The target is a YbaB/EbfC family nucleoid-associated protein from the Patescibacteria group.

Target sequence: MKGLGDLQKMQQQAQQMQRALQDEEVVVDRPETGVRVVLRGDQQVKEVVIDGILENRVADAINEAVKKTQELAARKFIEMSQQDQG

Starting minibinder: MSEEERKKIESIVERVRKILLKIFGGFPVPLYMQEAMLKLIEKNAKSVEEAREYLKELYEAMRKLAEQMAEGGSYSIEVFDAYKEELLKEIEN

A model of the two together, with the target as the first chain:
Amino acid sequence: MKGLGDLQKMQQQAQQMQRALQDEEVVVDRPETGVRVVLRGDQQVKEVVIDGILENRVADAINEAVKKTQELAARKFIEMSQQDQG
Amino acid sequence: MSEEERKKIESIVERVRKILLKIFGGFPVPLYMQEAMLKLIEKNAKSVEEAREYLKELYEAMRKLAEQMAEGGSYSIEVFDAYKEELLKEIEN
């Protein structure tokens, strides 16, 4: 290992991997209900279409909710760590 | 390096690993990268002081990745900030 140089290369590789994941898309199309959703590879909702109408407000609300689950989980981990120590 | 010093490095690395798991649970890219970095640090540090220097570089790398993820919208930076003080304390002490 070349010390800090190897860590810096790993950091750059991780940032590239994360950016590449953000640039990927997954599409789910359900014509029987008129719903189409597009998610980025990092699970952010990029697009929601209902009956052919783009519904950005739905996508925004879902993304906000997902962030709130991250904060909820972090809070639960803190509570569990205190119980394990106690 | 003495066996006692090696065990201290392993203990610091393990405590840092546990905090990072709380910060990045559910996010495969940072989890993979932090484990790779922690293994390299534990394998190659020649003293506790050198291990702490490498862990400071790891901290900056993880902070930058968390900021990138937050800027991209997939991660709440408040999660990183909730554990920041605990993480830095383990690295610096």

Every structure and binding verdict here is a prediction from computer modelling of the interface, not a measurement.

## Candidate 1

With p.Phe27Tyr/p.Gly73Lys applied to the binder, predicted binding is reduced, and the starting design remains the baseline. Both positions lie in loops: Phe27 rests against target Gln70, and the Gly73 backbone hydrogen-bonds to target Gln44. The candidate cannot be placed reliably on the target, so the cause is unclear.

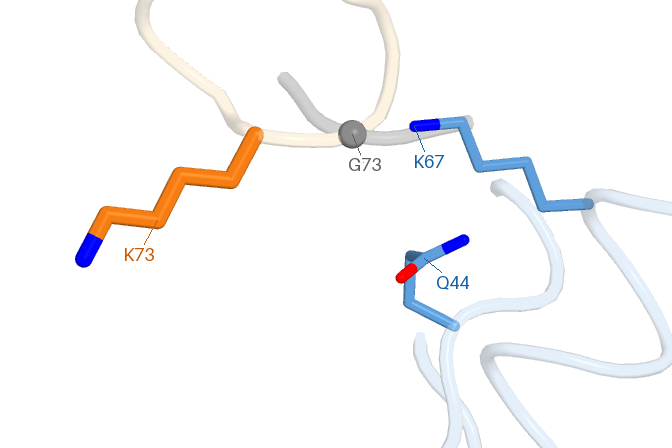
Binder p.Gly73Lys near target Gln44 and Lys67, with the old residue gray, the new orange and the target blue. The close-ups each come from a single predicted structure, whose polar contacts are dashed; the text follows the consensus of the predictions, so the two can differ.

## Candidate 2

The set p.Leu65His/p.Glu78Arg is predicted to underperform the baseline and is dropped. Arginine would remove a like-charge pairing with target Glu71, but histidine replaces a helix 3 leucine lying against target Ala14, Gln15 and Gln18. Lost packing may outweigh the charge relief, though no dependable model shows this.

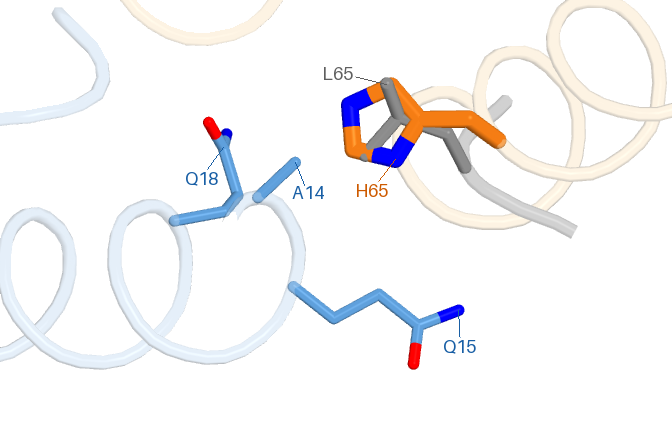
Binder p.Leu65His near target Ala14, Gln15 and Gln18.

## Candidate 3

On the binder, p.Leu40Ile/p.Ala61Ser leaves computed binding about flat, so the baseline stands. In helix 2, Ile40 keeps target Asp6 and trades Met10 for Gly3 and Leu7. Ser61 meets target Gln11 as alanine did. Both conservative substitutions appear tolerated.

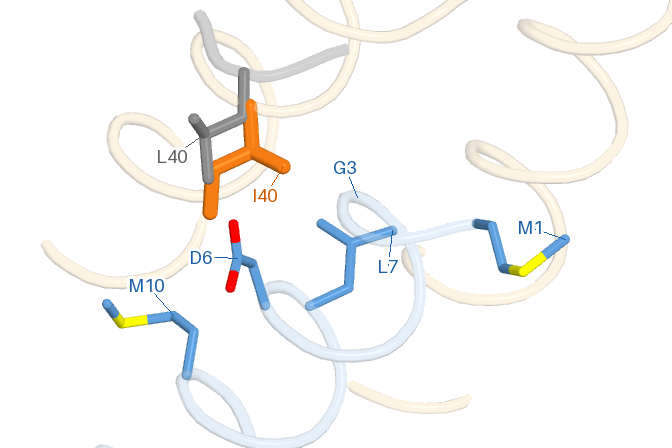
Binder p.Leu40Ile among target Gly3, Asp6, Leu7 and Met10.

## Candidate 4

The predicted affinity conferred by p.Lys22Phe/p.Met33Ala exceeds that of the baseline, and both substitutions carry forward. In helix 1, Phe22 gives up lysine's hydrogen bond to target Ser81 but stays against target Phe77, which binder Ile19 now also reaches. Ala33 loses most of methionine's contact with target Met10 and Ala14. Pairing aromatic rings plausibly helps, but neither substitution is tested alone.

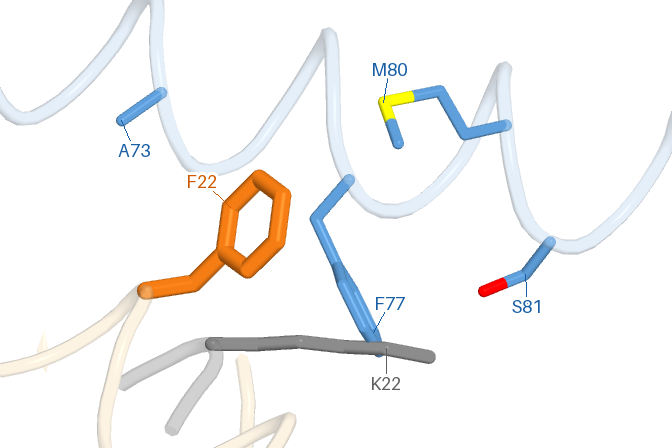
Binder p.Lys22Phe beside target Phe77 and Ser81.

## Candidate 5

Under p.Tyr54Lys/p.Gly72Lys, modelled affinity falls sharply, and the baseline holds. Binder Tyr54 covers target Met1 and Leu4, whereas Lys54 only grazes Leu4 and Leu7. Lys72 keeps the backbone hydrogen bond to target Arg40 and adds contact with Gln22. Replacing a ring with a charge beside nonpolar residues seems the likelier problem.

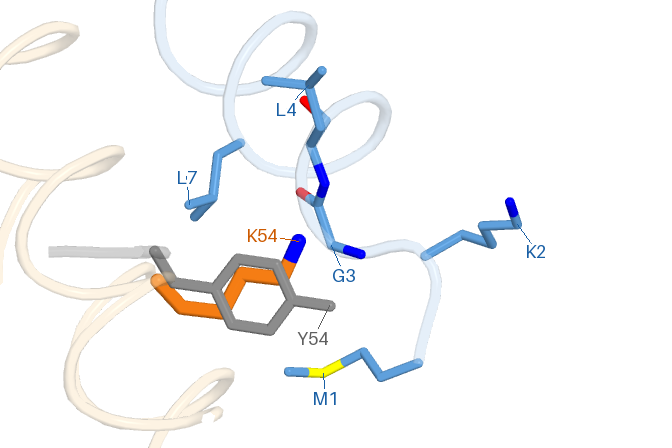
Binder p.Tyr54Lys near target Met1, Leu4 and Leu7.

## Candidate 6

With p.Leu40Ile/p.Glu57Val/p.Tyr75Phe applied, predicted binding is enhanced, giving a new baseline. Ile40 shifts from target Met1 and Met10 to Asp6 and Leu7. Val57, in helix 3, reaches target Leu7 as well as Leu4, while the loop's Phe75 loosens its contact with target Gln70. Valine plausibly suits those leucines better than charged glutamate, although its contribution is not isolated.

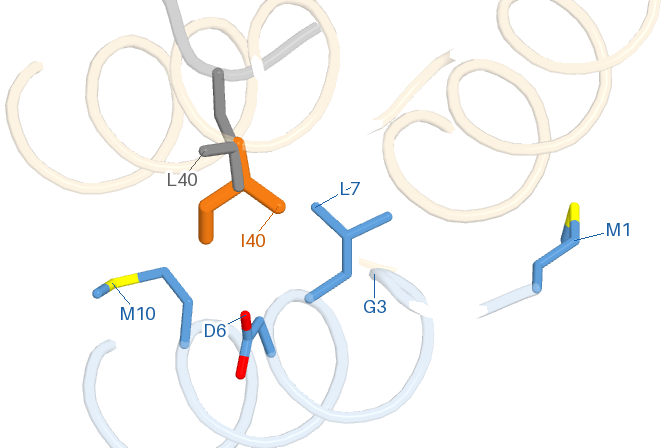
Binder p.Leu40Ile among target Met1, Asp6, Leu7 and Met10.

## Candidate 7

The set p.Val79Ala/p.Ala82Thr is predicted to outperform the baseline and replaces it. In helix 4, Ala79 keeps target Gln70 and exchanges Ala74 for Glu71. Thr82 settles against target Ala74 and Ile78, which alanine only brushed. Moving bulk one turn along the helix may seat it better.

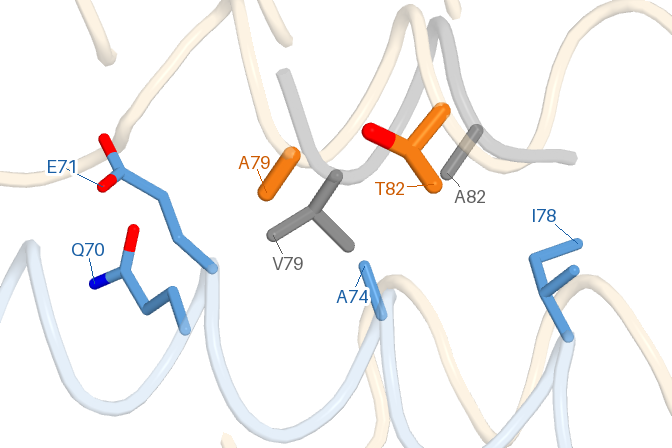
Binder p.Val79Ala/p.Ala82Thr facing target Gln70, Glu71, Ala74 and Ile78.

## Candidate 8

On the binder, p.Met37Phe/p.Ala61Gln sends computed binding far below the baseline and is discarded. Phe37 retains target Leu7, Met10 and Gln11, and Gln61 retains target Gln11. However, binder Tyr32 and Ala33 lose target Met10, and binder Ile41 loses target Leu7. The larger side chains may prop the helices apart.

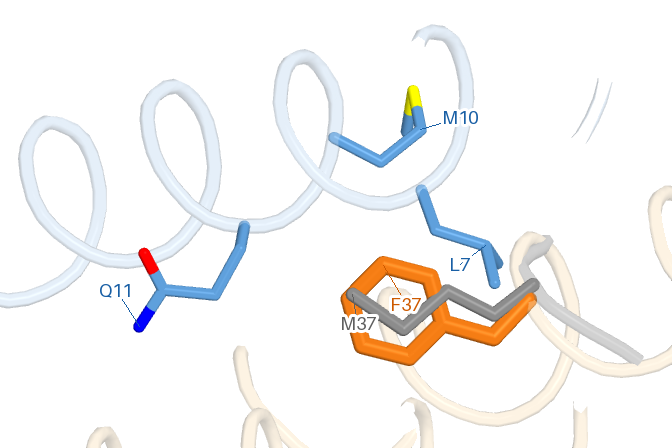
Binder p.Met37Phe against target Leu7, Met10 and Gln11.

## Candidate 9

The expected affinity with p.Met37Arg/p.Leu65Tyr/p.Phe75Tyr trails far behind the baseline, which stays. Arg37 hydrogen-bonds to the target Leu7 backbone but abandons Met10 and Gln11. Tyr65 trades target Gln18 for Gln11, and Tyr75 regains target Gln70. Binder Tyr32 and Ala33 also lose target Met10, suggesting that new polar bonds do not repay lost hydrophobic cover.

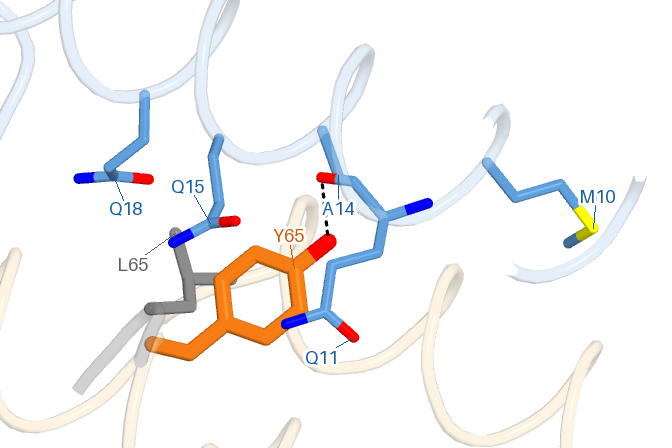
Binder p.Leu65Tyr beside target Gln11, Ala14, Gln15 and Gln18.

## Candidate 10

Under p.Ile40Ala/p.Ala79Thr, predicted affinity drops steeply, and neither is kept. Ala40 loses target Asp6 and Leu7, while Thr79 only skims target Gln70, Glu71 and Ala74. Alanine may be too short for the first site, and branched threonine awkward at the second.

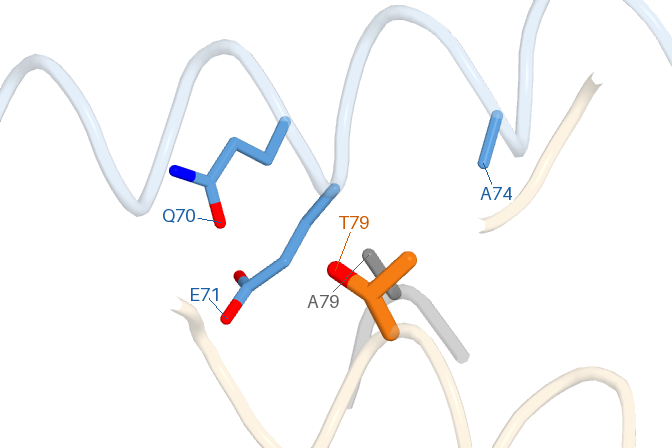
Binder p.Ala79Thr near target Gln70, Glu71 and Ala74.

## Candidate 11

With p.Phe27Gly/p.Leu65Phe applied, modelled binding is greatly reduced, leaving the baseline unchanged. Glycine removes a ring lightly touching target Gln70 and may loosen the loop. Phe65 could crowd target Ala14, Gln15 and Gln18, where leucine fits. Without a trustworthy bound structure, both ideas remain conjecture.

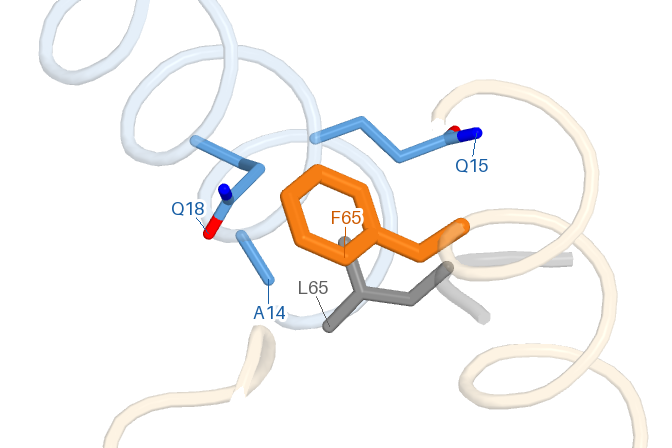
Binder p.Leu65Phe overlaid on the baseline pose, near target Ala14, Gln15 and Gln18.

## Candidate 12

The set p.Glu42Leu/p.Ala61Ser/p.Asn93Gly is predicted to roughly match the baseline and is not adopted. Binder positions 42 and 93 have no persistent target contact before or after. Ser61 again preserves contact with target Gln11, consistent with tolerance for small residues there.

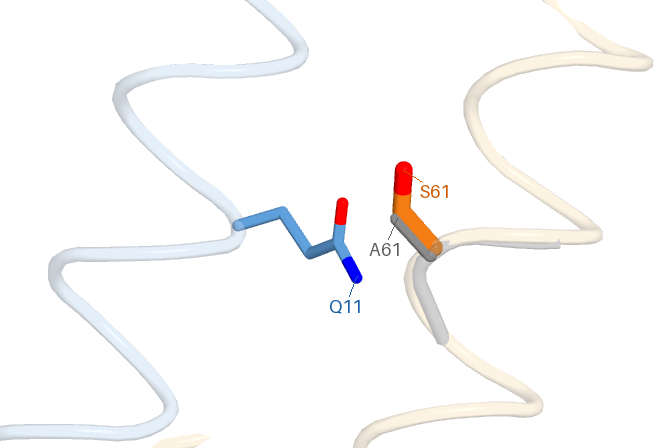
Binder p.Ala61Ser beside target Gln11.

## Candidate 13

On the binder, p.Ile19Met/p.Val57Leu/p.Gln68Ile lowers computed binding, so the baseline remains. Met19 keeps target Phe77, but Leu57 scarcely reaches target Leu4 and Leu7 despite being longer than valine. Ile68 touches target Gln15 and Arg19 but cannot reproduce glutamine's hydrogen bonds to the Gln15 side chain and backbone. Either loss could matter.

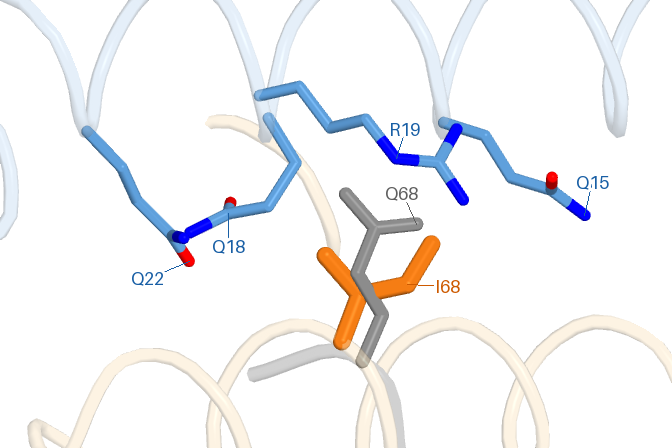
Binder p.Gln68Ile near target Gln15 and Arg19.

## Candidate 14

The predicted affinity with p.Ile40Glu/p.Met69Gln falls far short of the baseline, and the pair is dropped. Binder Ile40 lies against target Asp6 and Leu7, and binder Met69 against target Gln18. Glutamate could repel the aspartate and suit the leucine poorly, but the candidate's placement is too uncertain to confirm this.

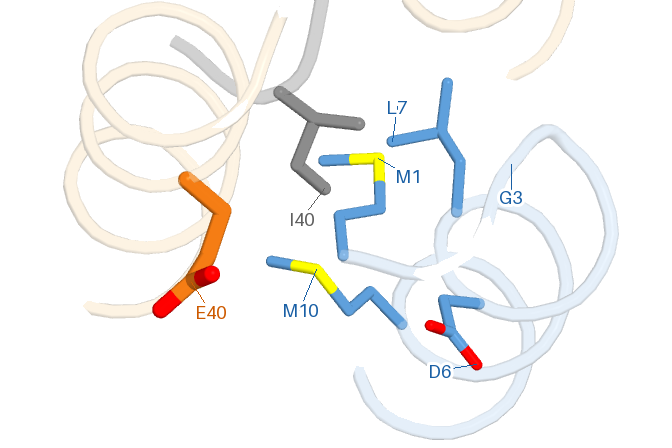
Binder p.Ile40Glu near target Asp6 and Leu7.

## Candidate 15

Under p.Phe27Ser/p.Asn44His/p.Ala79Phe, expected affinity moves far downward, and nothing carries forward. Ser27 has no lasting target contact, while His44 keeps target Gly3 and adds a hydrogen bond to Asp6. Phe79 retains target Gln70, but both it and binder Ser76 lose target Glu71. The large ring may displace the neighboring loop.

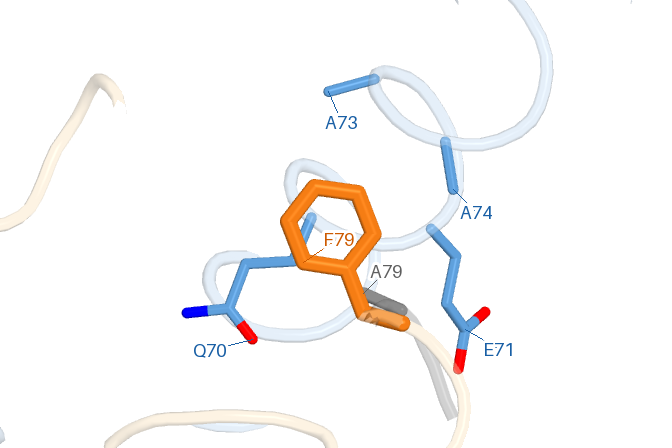
Binder p.Ala79Phe near target Gln70, Glu71 and Ala74.

## Candidate 16

With p.Ser76Glu/p.Thr82Lys applied, predicted binding is much reduced, and the baseline stands. Glu76 forms a salt bridge with target Lys67 but forfeits hydrogen bonds to target Gln70 and Glu71. Lys82 leaves target Ala74 and Ile78. The new charge pair apparently cannot make up for these losses.

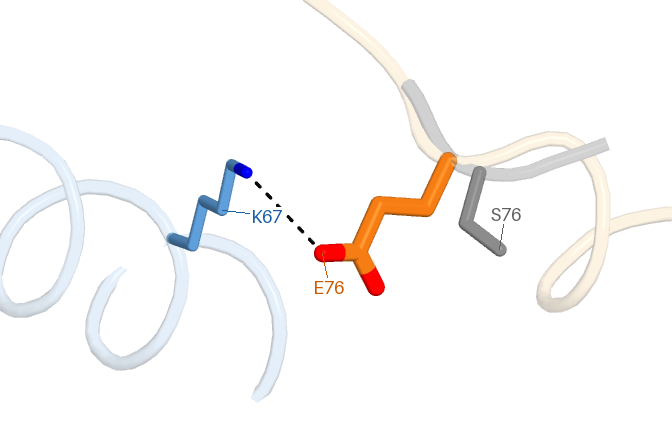
Binder p.Ser76Glu beside target Lys67, with the old binder overlaid on the new pose.

## Candidate 17

The set p.Val57Lys/p.Glu86Gln is computed to underperform the baseline by a wide margin and is discarded. Binder Val57 sits against target Leu4 and Leu7, and binder Glu86 against target Phe77. A charge beside the leucines is a plausible cause, although no reliable complex emerges.

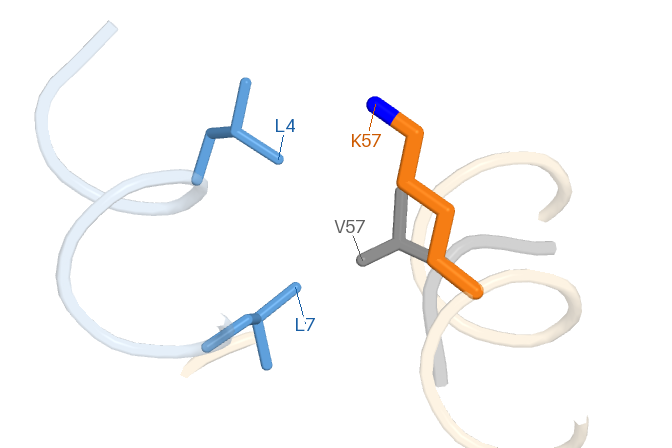
Binder p.Val57Lys overlaid on the baseline pose, near target Leu4 and Leu7.

## Candidate 18

On the binder, p.Pro30Leu/p.Ile41Thr/p.Phe75Glu puts predicted binding far below the baseline, which is retained. There, Ile41 rests on target Leu7, while Pro30 only brushes target Gln18, and Phe75 skims target Lys67 and Gln70. Threonine may weaken the hydrophobic contact, but the new arrangement is unresolved.

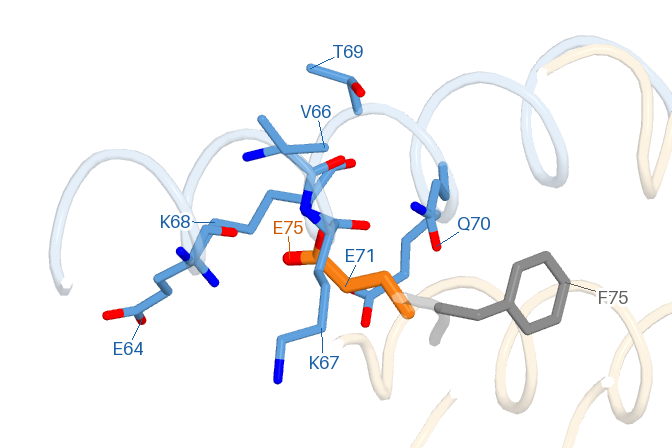
Binder p.Phe75Glu overlaid on the baseline pose, near target Lys67 and Gln70.

## The design and its target

The best design is candidate 7, predicted to bind far better than the start. It carries p.Lys22Phe/p.Met33Ala/p.Leu40Ile/p.Glu57Val/p.Tyr75Phe/p.Val79Ala/p.Ala82Thr.

Final sequence: MSEEERKKIESIVERVRKILLFIFGGFPVPLYAQEAMLKIIEKNAKSVEEAREYLKVLYEAMRKLAEQMAEGGSFSIEAFDTYKEELLKEIEN

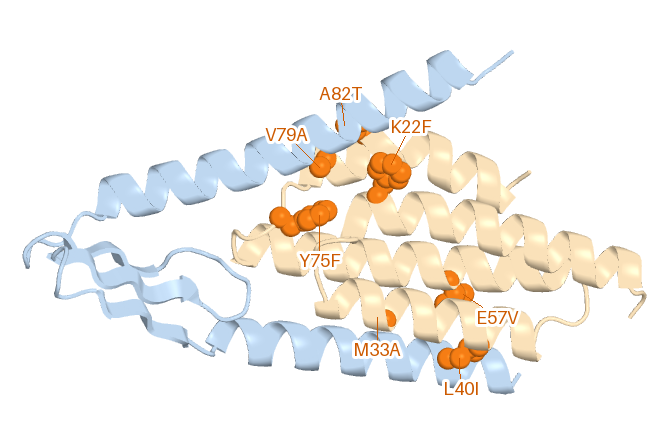
The final complex, with the target pale blue, the binder pale orange and the substituted side chains as orange spheres.

Because substitutions come in groups, preferences at single positions are inferences. The predictions favor nonpolar cover of target Leu4, Leu7 and Met10, supplied by binder Met37, Ile40, Ile41, Tyr54 and Val57. Further along that target helix, they favor alanine or serine at binder position 61, leucine at 65, and glutamine at 68 to hydrogen-bond with target Gln15.

Around target Ala74, Phe77 and Ile78, the favored binder combination is Ile19, aromatic Phe22 and Thr82, with small Ala79 nearby. Binder Ser74 and Ser76 add loop hydrogen bonds to target Gln44, Gln70 and Glu71.

The predictions disfavor candidates with charges at binder positions 37, 40, 54, 57, 76 or 82, extra bulk at 37, 61 or 79, or rings at 65. They favor keeping close packing over exchanging it for a new hydrogen bond or salt bridge.